An arginine near the N-terminus of the small ribosomal subunit protein uS17 from Bifidobacterium adolescentis lies where both chains of an antibody Fv meet it. Its side chain offers a positive tip for salt bridges and an aliphatic stem for packing. All structures and binding outcomes here are predictions from modeled complexes, not measurements.

Target sequence: MAEERNFRKVRRGYVVSDKMDKTISVELEQRSTHPLYGKVVRSTRTVKVHDEHNEAHIGDLVSIMETRPLSKTKRWRLDSIIERAK

Starting Fv: VH: QVQLQETGGGLVQPGGSMKISCVTSGFTFSTYSMSWVRQSPGKGLEWVAEIKDKYDGYTTYYAPSVKGRFTVSRDDSQNMVYLQMNNLRAEDTGIYYCAQNRNRDYSLRYWGQGTTVTVSS VL: DIVLTQTPLTLPVSPGQRATISCRASQSVVKNGMTLLNWYQQKPGQPPKLLVHADFILASGVPARFSGSGSGTDFTLTIHPVEPEDFATYYCQQTFAIVKTFGGGTKLEIK

Computed backbone of the complex, before any changes:
């Protein structure tokens, strides 16, 4: 039997803050089904993302990847910049 | 633009050793795992080795055909990945590519042009 | 190791027609709802080029005439319409296992 790979979660979102050194804030859309009414509910949350080289800026569409905790609030790191802000 | 360039291939006798290198540019090297893949007429494409990025502790993985003989390593300060090949066999002959793994699914997004390793007496 | 069996070995087609290349895996390559079956194109003297990655997503810059599909163990790369630049060898690959494996290749030839 072949040994399976473990995969980290990867998400896409827009950079909403780049004020901190090596840290950006990225807004993620969450979708869920309302437990009572059964319809799709969309919400957003903001996560702190490690950006080692300060590459991403406000308005950029980025791909982010789950990582081991880098600080109390950073559980994500920058994977790539999908599209630069215009 | 992303570029990967392998060097160090050549002719080596069976039982010999060789180290090949790959220099990268155009992406943030430290945040991607990297693979070595070889190609030969007899075996086609064969994944050989992988080295994870610094956030995964530089963990290494090997194909069964090379485990114990090959060592993959990297130098993030120079954007380099290496493959040390020991106790080489004729079946190790082929073109060796370095490639960037995509983080989501480990597909091989960017490839170098390859370097040829020939193991022959 | 997960064995990937590609059929046919060679596929003659004329430009403008549909090409269908099959890849069968010796076990499922789906994990957490993600189908970990990739496709590459290779022309003589060049490295492979990623065409399709997990969940049948086209790689950047790949024309829409390429598409991947399938389920569990049976996968298909479709090219429609075939263009002159598409004559090449195509490989499937799984990344479900730590030991990645490729199919044996399908050579798309001009008819």
């Amino acid at each position: 039997m072949a040994e399976e790979r473990n995969f980290r979660k990867v998400r896409r979102g827009y950079v909403v803050s780049d004020k901190m050194d090596k840290t950006i804030s990225v807004e993620l859309e969450q979708r869920s089904t309302h437990p009572l009414y059964g319809k799709v509910v969309r919400s957003t949350r903001t996560v702190k993302v490690h950006d080692e080289h300060n590459e991403a800026h406000i308005g950029d569409l980025v791909s982010i990847m789950e990582t081991r905790p880098l600080s109390k609030t950073k559980r994500w790191r920058l994977d790539s910049i999908i599209e630069r802000a215009k | 633009q992303v570029q990967l360039q392998e060097t160090g291939g050549g002719l080596v006798q069976p039982g010999g050793s060789m180290k090949i290198s790959c220099v990268t540019s155009g992406f943030t090297f430290s945040t991607y795992s990297m693979s070595w893949v070889r190609q030969s007429p007899g075996k086609g494409l064969e994944w050989v080795a992988e080295i994870k990025d610094k956030y995964d502790g530089y963990t290494t993985y090997y194909a069964p055909s090379v485990k114990g003989r090959f060592t993959v390593s990297r130098d993030d300060s120079q954007n380099m990945v290496y493959l040390q090949m020991n106790n080489l066999r004729a079946e190790d002959t082929g073109i060796y590519y370095c490639a960037q793994n995509r983080n989501r699914d480990y597909s091989l997004r960017y490839w170098g042009q390859g370097t040829t390793v020939t193991v022959s007496s | 190791d997960i064995v990937l069996t590609q059929t046919p070995l060679t596929l003659p087609v004329s430009p403008g027609q549909r090409a269908t290349i099959s890849c069968r895996a010796s076990q499922s390559v789906v994990k957490n709802g993600m189908t970990l079956l990739n496709w590459y194109q290779q022309k003589p003297g060049q490295p492979p080029k990623l065409l399709v990655h997990a969940d049948f997503i086209l790689a950047s810059g790949v024309p829409a005439r390429f598409s991947g599909s399938g389920s569990g163990t049976d996968f298909t790369l479709t090219i429609h319409p075939v263009e002159p630049e598409d004559f090449a060898t195509y490989y499937c690959q799984q990344t479900f296992a730590i030991v990645k494996t490729f199919g044996g290749g399908t050579k798309l030839e001009i008819k």

Numbering is sequential along each chain, and binder residues are always marked heavy or light; all others belong to the target. The arginine, R5, pairs with heavy E50. The light chain follows the surrounding loop from A2 to F7, while the heavy CDRs also reach strand residues such as H50, M65 and R77. Each variant is built from and compared with the best design so far, called the parent sequence.

## Variant 1: heavy 31

The edit is T to S at heavy position 31, in CDR-H1, where threonine hydrogen-bonds through its backbone to R77. Predicted binding is stronger, and this becomes the parent sequence. Serine keeps that bond, while light A97 loses one to R5. The contacts do not explain the gain.

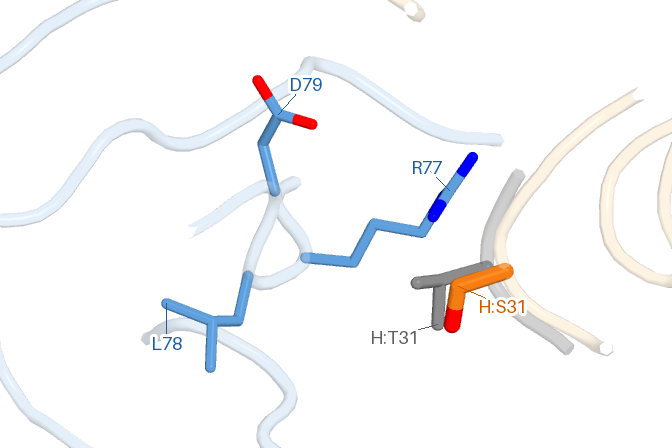
T to S at heavy position 31 near R77 and D79, with the old side chain gray, the new one orange and target residues blue. Dashes in these pictures mark polar contacts in a single prediction; the discussion ignores those that don't recur across predictions.

## Variant 2: heavy 31, light 27 and 98

The edits are S to W at heavy position 31, Q to G at light 27 and I to R at light 98. Heavy S31 bonds to R77, light Q27 bonds to the A2 backbone, and light I98 packs against and hydrogen-bonds to E3 and R5.

Predicted affinity is far lower, and no reliable complex emerges. Placing arginine beside R5 could cause repulsion, but the added bulk or the missing glutamine could also be responsible.

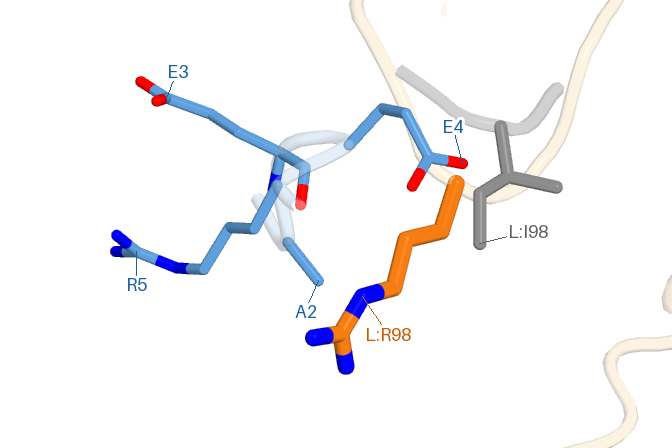
I to R at light position 98, with A2, E3, E4 and R5.

## Variant 3: heavy 103, light 34

N to T at heavy position 103 accompanies M to W at light 34. The asparagine, in CDR-H3, rests on M65 and hydrogen-bonds to D79; the methionine, in CDR-L1, lies against F7.

The pair is predicted to weaken binding greatly, and the model finds no convincing placement. Threonine may be too short to reach its partners, or tryptophan too large beside F7.

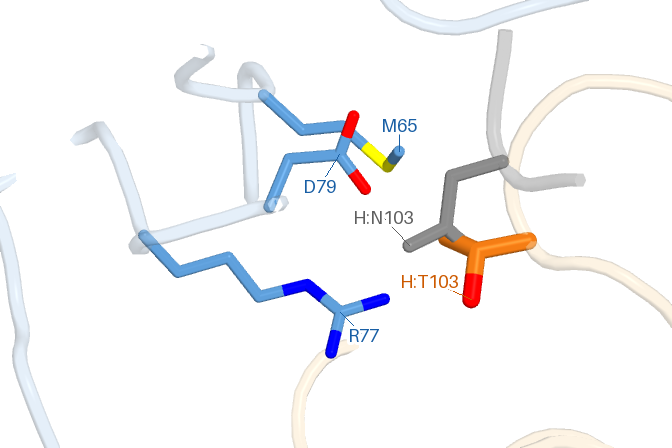
N to T at heavy position 103, with M65, R77 and D79.

## Variant 4: light 100

K to L at light position 100 replaces a CDR-L3 lysine whose positive charge lies close to R5. The predicted effect is positive, and the edit is carried forward.

Leucine packs against R5, as does heavy Y61, and light A97 regains its bond there, although light K31 loses one to N6. The likely benefit is relief of charge repulsion, with a nonpolar surface now facing the arginine.

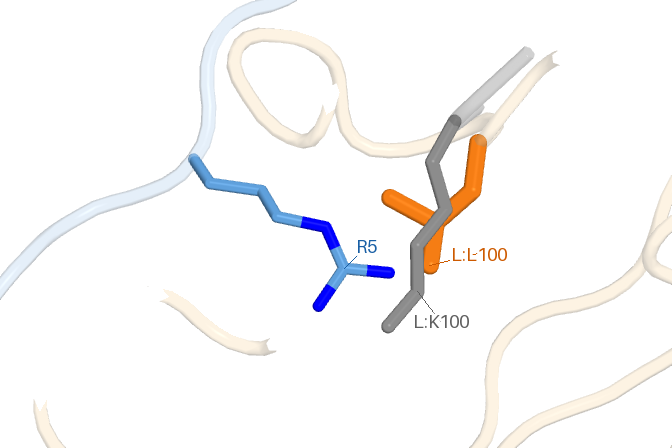
K to L at light position 100, beside R5.

## Variant 5: heavy 28 and 54, light 95

This variant combines T to Y at heavy position 28, K to W at heavy 54 and T to S at light 95. Heavy T28 hydrogen-bonds to E55, heavy K54 forms a salt bridge with E52, and light T95 grazes R5 and F7.

Together they are predicted to improve binding, and all enter the parent sequence. Heavy Y28 lies against H53 and E55. Heavy W54, in CDR-H2, covers H50 and L70 and makes a backbone hydrogen bond to R68, while light S95 remains marginal. Broad aromatic packing plausibly outweighs the lost polar contacts, including bonds to D79, though no edit is isolated.

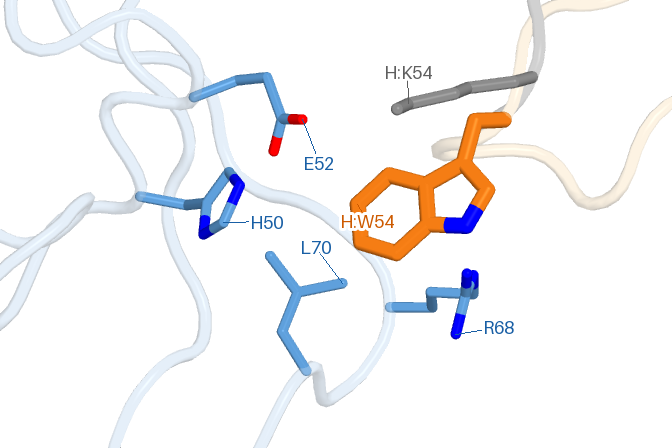
K to W at heavy position 54, with H50, E52, R68 and L70.

## Variant 6: heavy 55, 103 and 105

The heavy chain receives Y to V at position 55, N to F at 103 and D to V at 105. The tyrosine packs against H50, T67, L70 and R77 and bonds to R68 through its backbone. The asparagine contacts M65, and the aspartate only brushes F7.

Predicted binding is much weaker, with no dependable pose. Valine probably cannot fill the tyrosine's space, but either CDR-H3 edit may contribute.

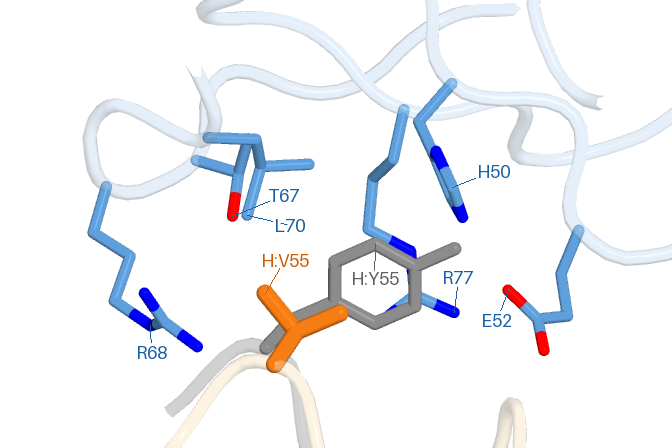
Y to V at heavy position 55, with H50, T67, R68, L70 and R77.

## Variant 7: heavy 101

N to Q at heavy position 101 lengthens a CDR-H3 residue with no consistent target contact. Predicted affinity is essentially unchanged, so the parent sequence stays. Glutamine just reaches R5, and heavy R104 gains packing on M65, apparently to little effect.

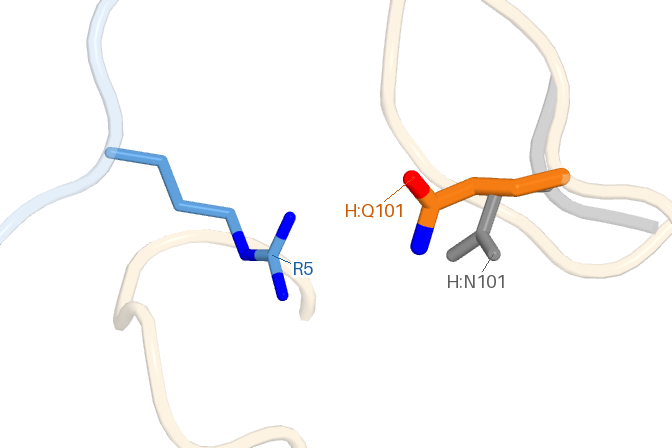
N to Q at heavy position 101, near R5.

## Variant 8: light 36

L to I at light position 36 alters a CDR-L1 residue that packs against F7. The predicted effect is neutral, and the edit is not kept. Isoleucine maintains the contact, and heavy Y61 settles against R5. The phenyl ring seems to accept either isomer.

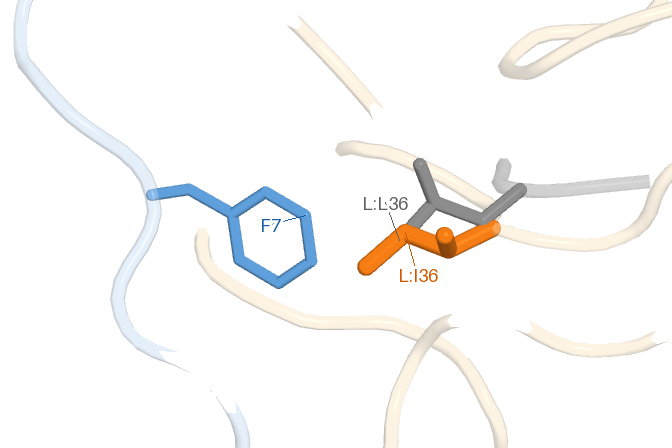
L to I at light position 36, beside F7.

## Variant 9: heavy 52

K to W at heavy position 52 replaces another lysine near the positive charge of R5. Predicted binding is about the same, and the parent sequence stands.

Tryptophan scarcely contacts R5. New salt bridges join heavy D53 to R8 and heavy D56 to R77, while heavy Y28 slips off E55. These shifts may cancel; removing a like charge does not guarantee a predicted gain.

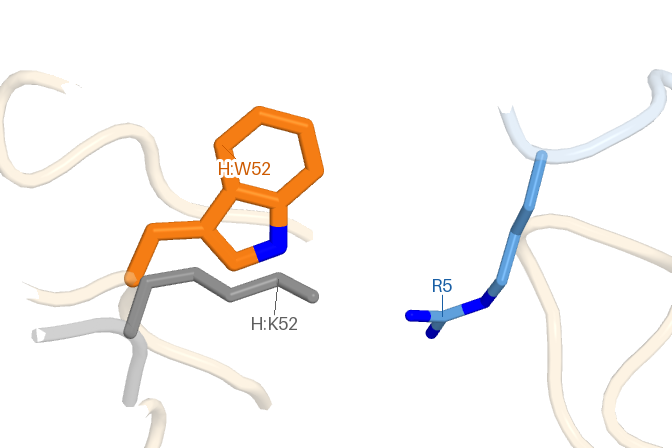
K to W at heavy position 52, near R5.

## Variant 10: heavy 53 and 106, light 98

The edits are D to I at heavy position 53, Y to S at heavy 106 and I to V at light 98. The aspartate forms a salt bridge with R77. The tyrosine packs against R5 and F7 and bonds to the N6 backbone, and the isoleucine lies along E3 and R5.

The combination is predicted to impair binding severely. Heavy I53 hardly reaches R77. Heavy S106 still touches F7 and hydrogen-bonds to R5, and light V98 keeps its backbone bonds, but neither packs against R5. Heavy Y55 also leaves H50 and T67. Losing both a charge pair and packing probably accounts for the result.

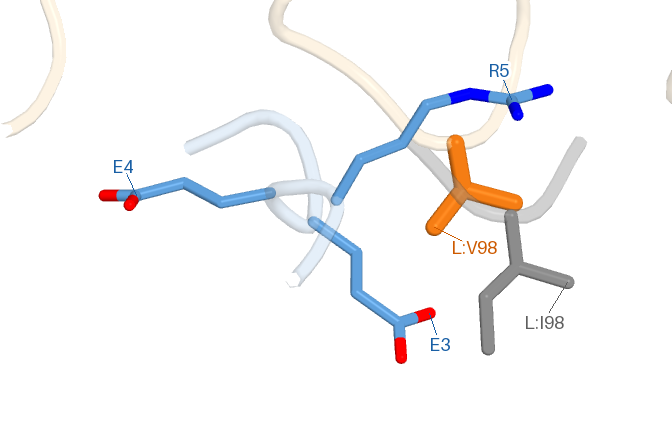
I to V at light position 98, with E3, E4 and R5.

## Variant 11: heavy 57, light 36

G to S at heavy position 57 is paired with L to I at light 36. The CDR-H2 glycine makes only glancing contact with R68, and the leucine rests on F7.

Predicted affinity is higher, and both edits join the parent sequence. Serine hydrogen-bonds to R68, isoleucine stays on F7, and heavy Y61 packs against R5. Because the light edit alone was neutral in variant 8, serine is the likelier contributor, perhaps through its new bond.

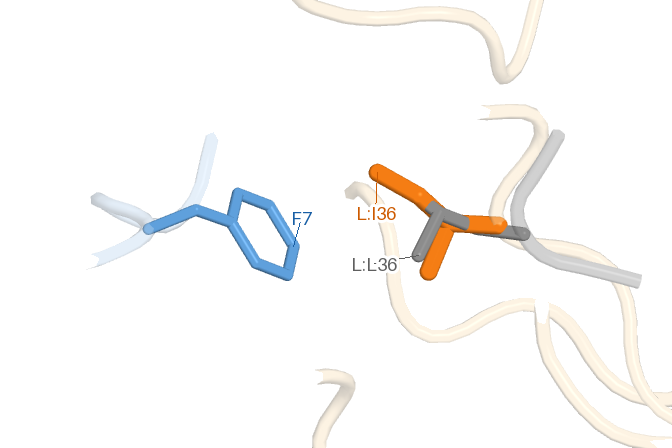
L to I at light position 36, with F7.

## Variant 12: heavy 28

Y to L at heavy position 28 replaces the ring lying against H53 and E55. This is predicted to weaken binding, so tyrosine stays.

Leucine contacts only H53. Heavy S57 also loses its bond to R68, and heavy R104 its links to S63 and D79. Tyrosine's longer reach may help seat the heavy chain.

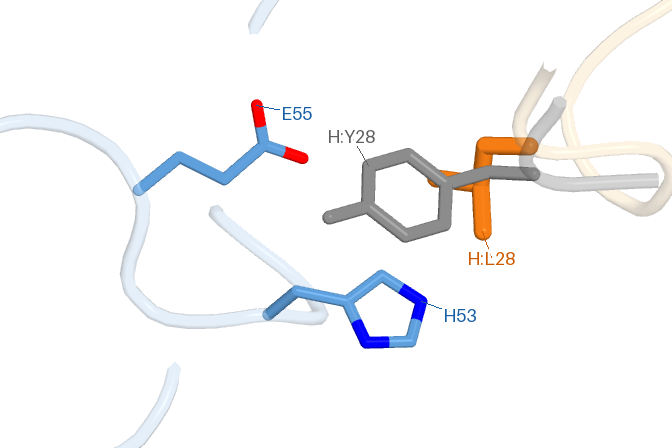
Y to L at heavy position 28, with H53 and E55.

## Variant 13: heavy 57, light 96

S to E at heavy position 57 comes with F to R at light 96. The serine hydrogen-bonds to R68; the phenylalanine packs against E4 and pairs its backbone with that of R5.

Predicted binding shows little change, and neither edit is kept. Glutamate rests against R68 without a salt bridge. Arginine preserves the phenylalanine's contacts and adds a salt bridge to E4, but heavy R104 loses S63 and D79. Gains and losses may balance.

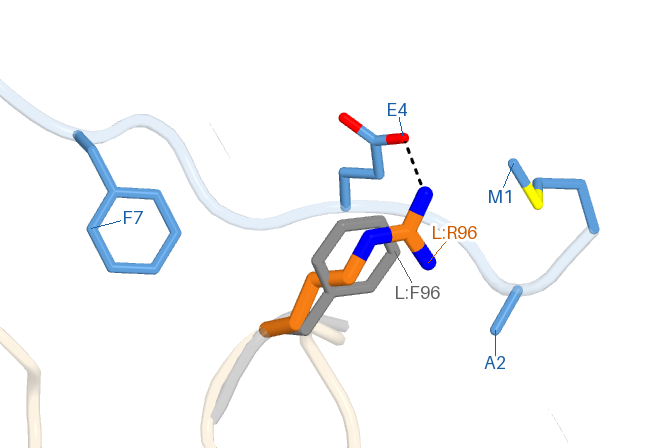
F to R at light position 96, with M1, A2, E4 and F7.

## Variant 14: heavy 28, 31 and 54

Y to T at heavy position 28, S to T at heavy 31 and W to K at heavy 54 restore starting residues. The tyrosine covers H53 and E55, the serine bonds to R77, and the tryptophan contacts H50, R68 and L70.

The predicted effect is negative. Heavy T28 touches H53 and bonds to E55, heavy T31 keeps the R77 bond, and heavy K54 trades the tryptophan's contacts for the E52 salt bridge. This again suggests that aromatic packing suits the surface, although threonine at heavy 31 may share the cost.

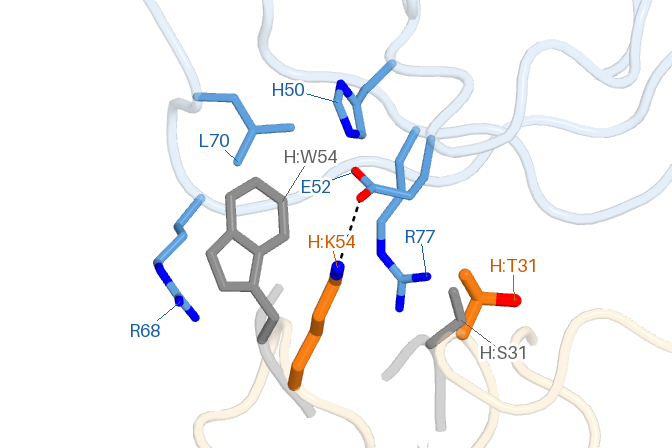
W to K at heavy position 54 and S to T at heavy 31, with H50, E52, R68, L70 and R77.

## Variant 15: heavy 106

Y to I at heavy position 106 changes the CDR-H3 residue that packs against R5 and F7 and bonds to the N6 backbone. Predicted affinity holds roughly steady, and tyrosine is retained.

Isoleucine keeps the packing without the bond. Light K31 gains a bond to N6, while light L100 loses contact with R5. Nonpolar bulk appears sufficient here, consistent with variant 10, which carried serine.

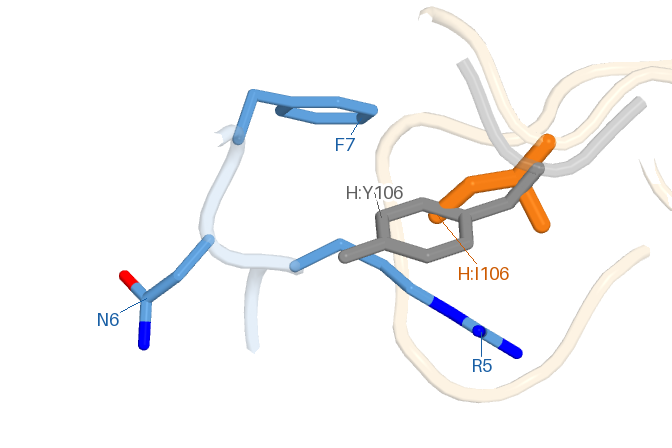
Y to I at heavy position 106, with R5, N6 and F7.

## Variant 16: light 36, 95 and 100

The light chain receives I to V at position 36, S to Y at 95 and L to M at 100. The isoleucine contacts F7, the leucine contacts R5, and the serine skims both.

Predicted binding is weaker, and the parent sequence stands. Valine and tyrosine both pack against F7 and methionine against R5, but heavy Y61 leaves R5 and light Q27 loses its bond to A2. Tyrosine may crowd the loop, though the edits cannot be separated.

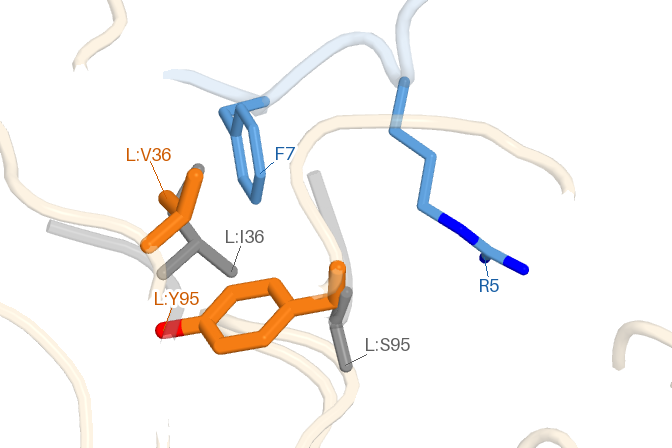
S to Y at light position 95 and I to V at light 36, with R5 and F7.

## The resulting design

Variant 11 is the best overall, carrying heavy Y28, S31, W54 and S57 and light I36, S95 and L100. Its predicted binding is far stronger than that of the starting Fv, with moderate confidence in the modeled interface.

Final Fv: VH: QVQLQETGGGLVQPGGSMKISCVTSGFYFSSYSMSWVRQSPGKGLEWVAEIKDWYDSYTTYYAPSVKGRFTVSRDDSQNMVYLQMNNLRAEDTGIYYCAQNRNRDYSLRYWGQGTTVTVSS VL: DIVLTQTPLTLPVSPGQRATISCRASQSVVKNGMTILNWYQQKPGQPPKLLVHADFILASGVPARFSGSGSGTDFTLTIHPVEPEDFATYYCQQSFAIVLTFGGGTKLEIK

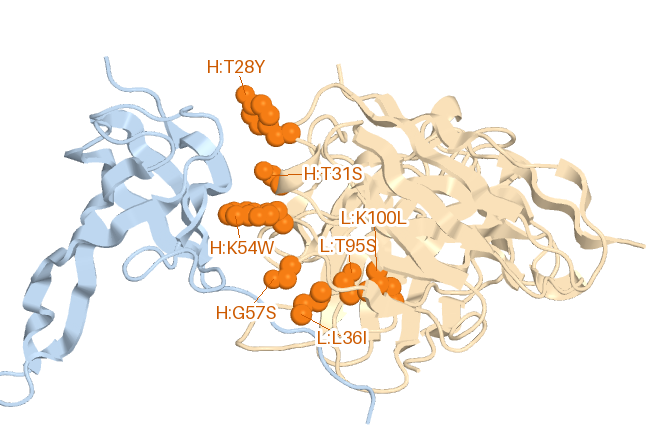
The final complex, with the target pale blue, the binder pale orange and side chains that differ from the start as orange spheres.

## What the target wants

Around R5, the predictions favor an acidic partner at heavy 50 and nonpolar packing from light 98, light 100 and heavy 106, with light 96 to 98 supplying backbone hydrogen bonds. F7 suits medium-sized hydrophobic residues at light 34 and 36.

Elsewhere, they favor aromatics at heavy 28, against H53 and E55, and at heavy 54 and 55, against H50 and L70. Serine suits heavy 31 and probably heavy 57. Aspartates at heavy 53 and 56 pair with R77 and R8, and heavy R104 pairs with D79, although none is tested alone.

The predictions argue against lysine at light 100 and leucine at heavy 28. More tentatively, since the evidence comes from combined edits, they discourage shrinking heavy Y55 or Y106, replacing heavy D53 or N103, putting arginine at light 98, and adding large rings at heavy 31, light 34 or light 95.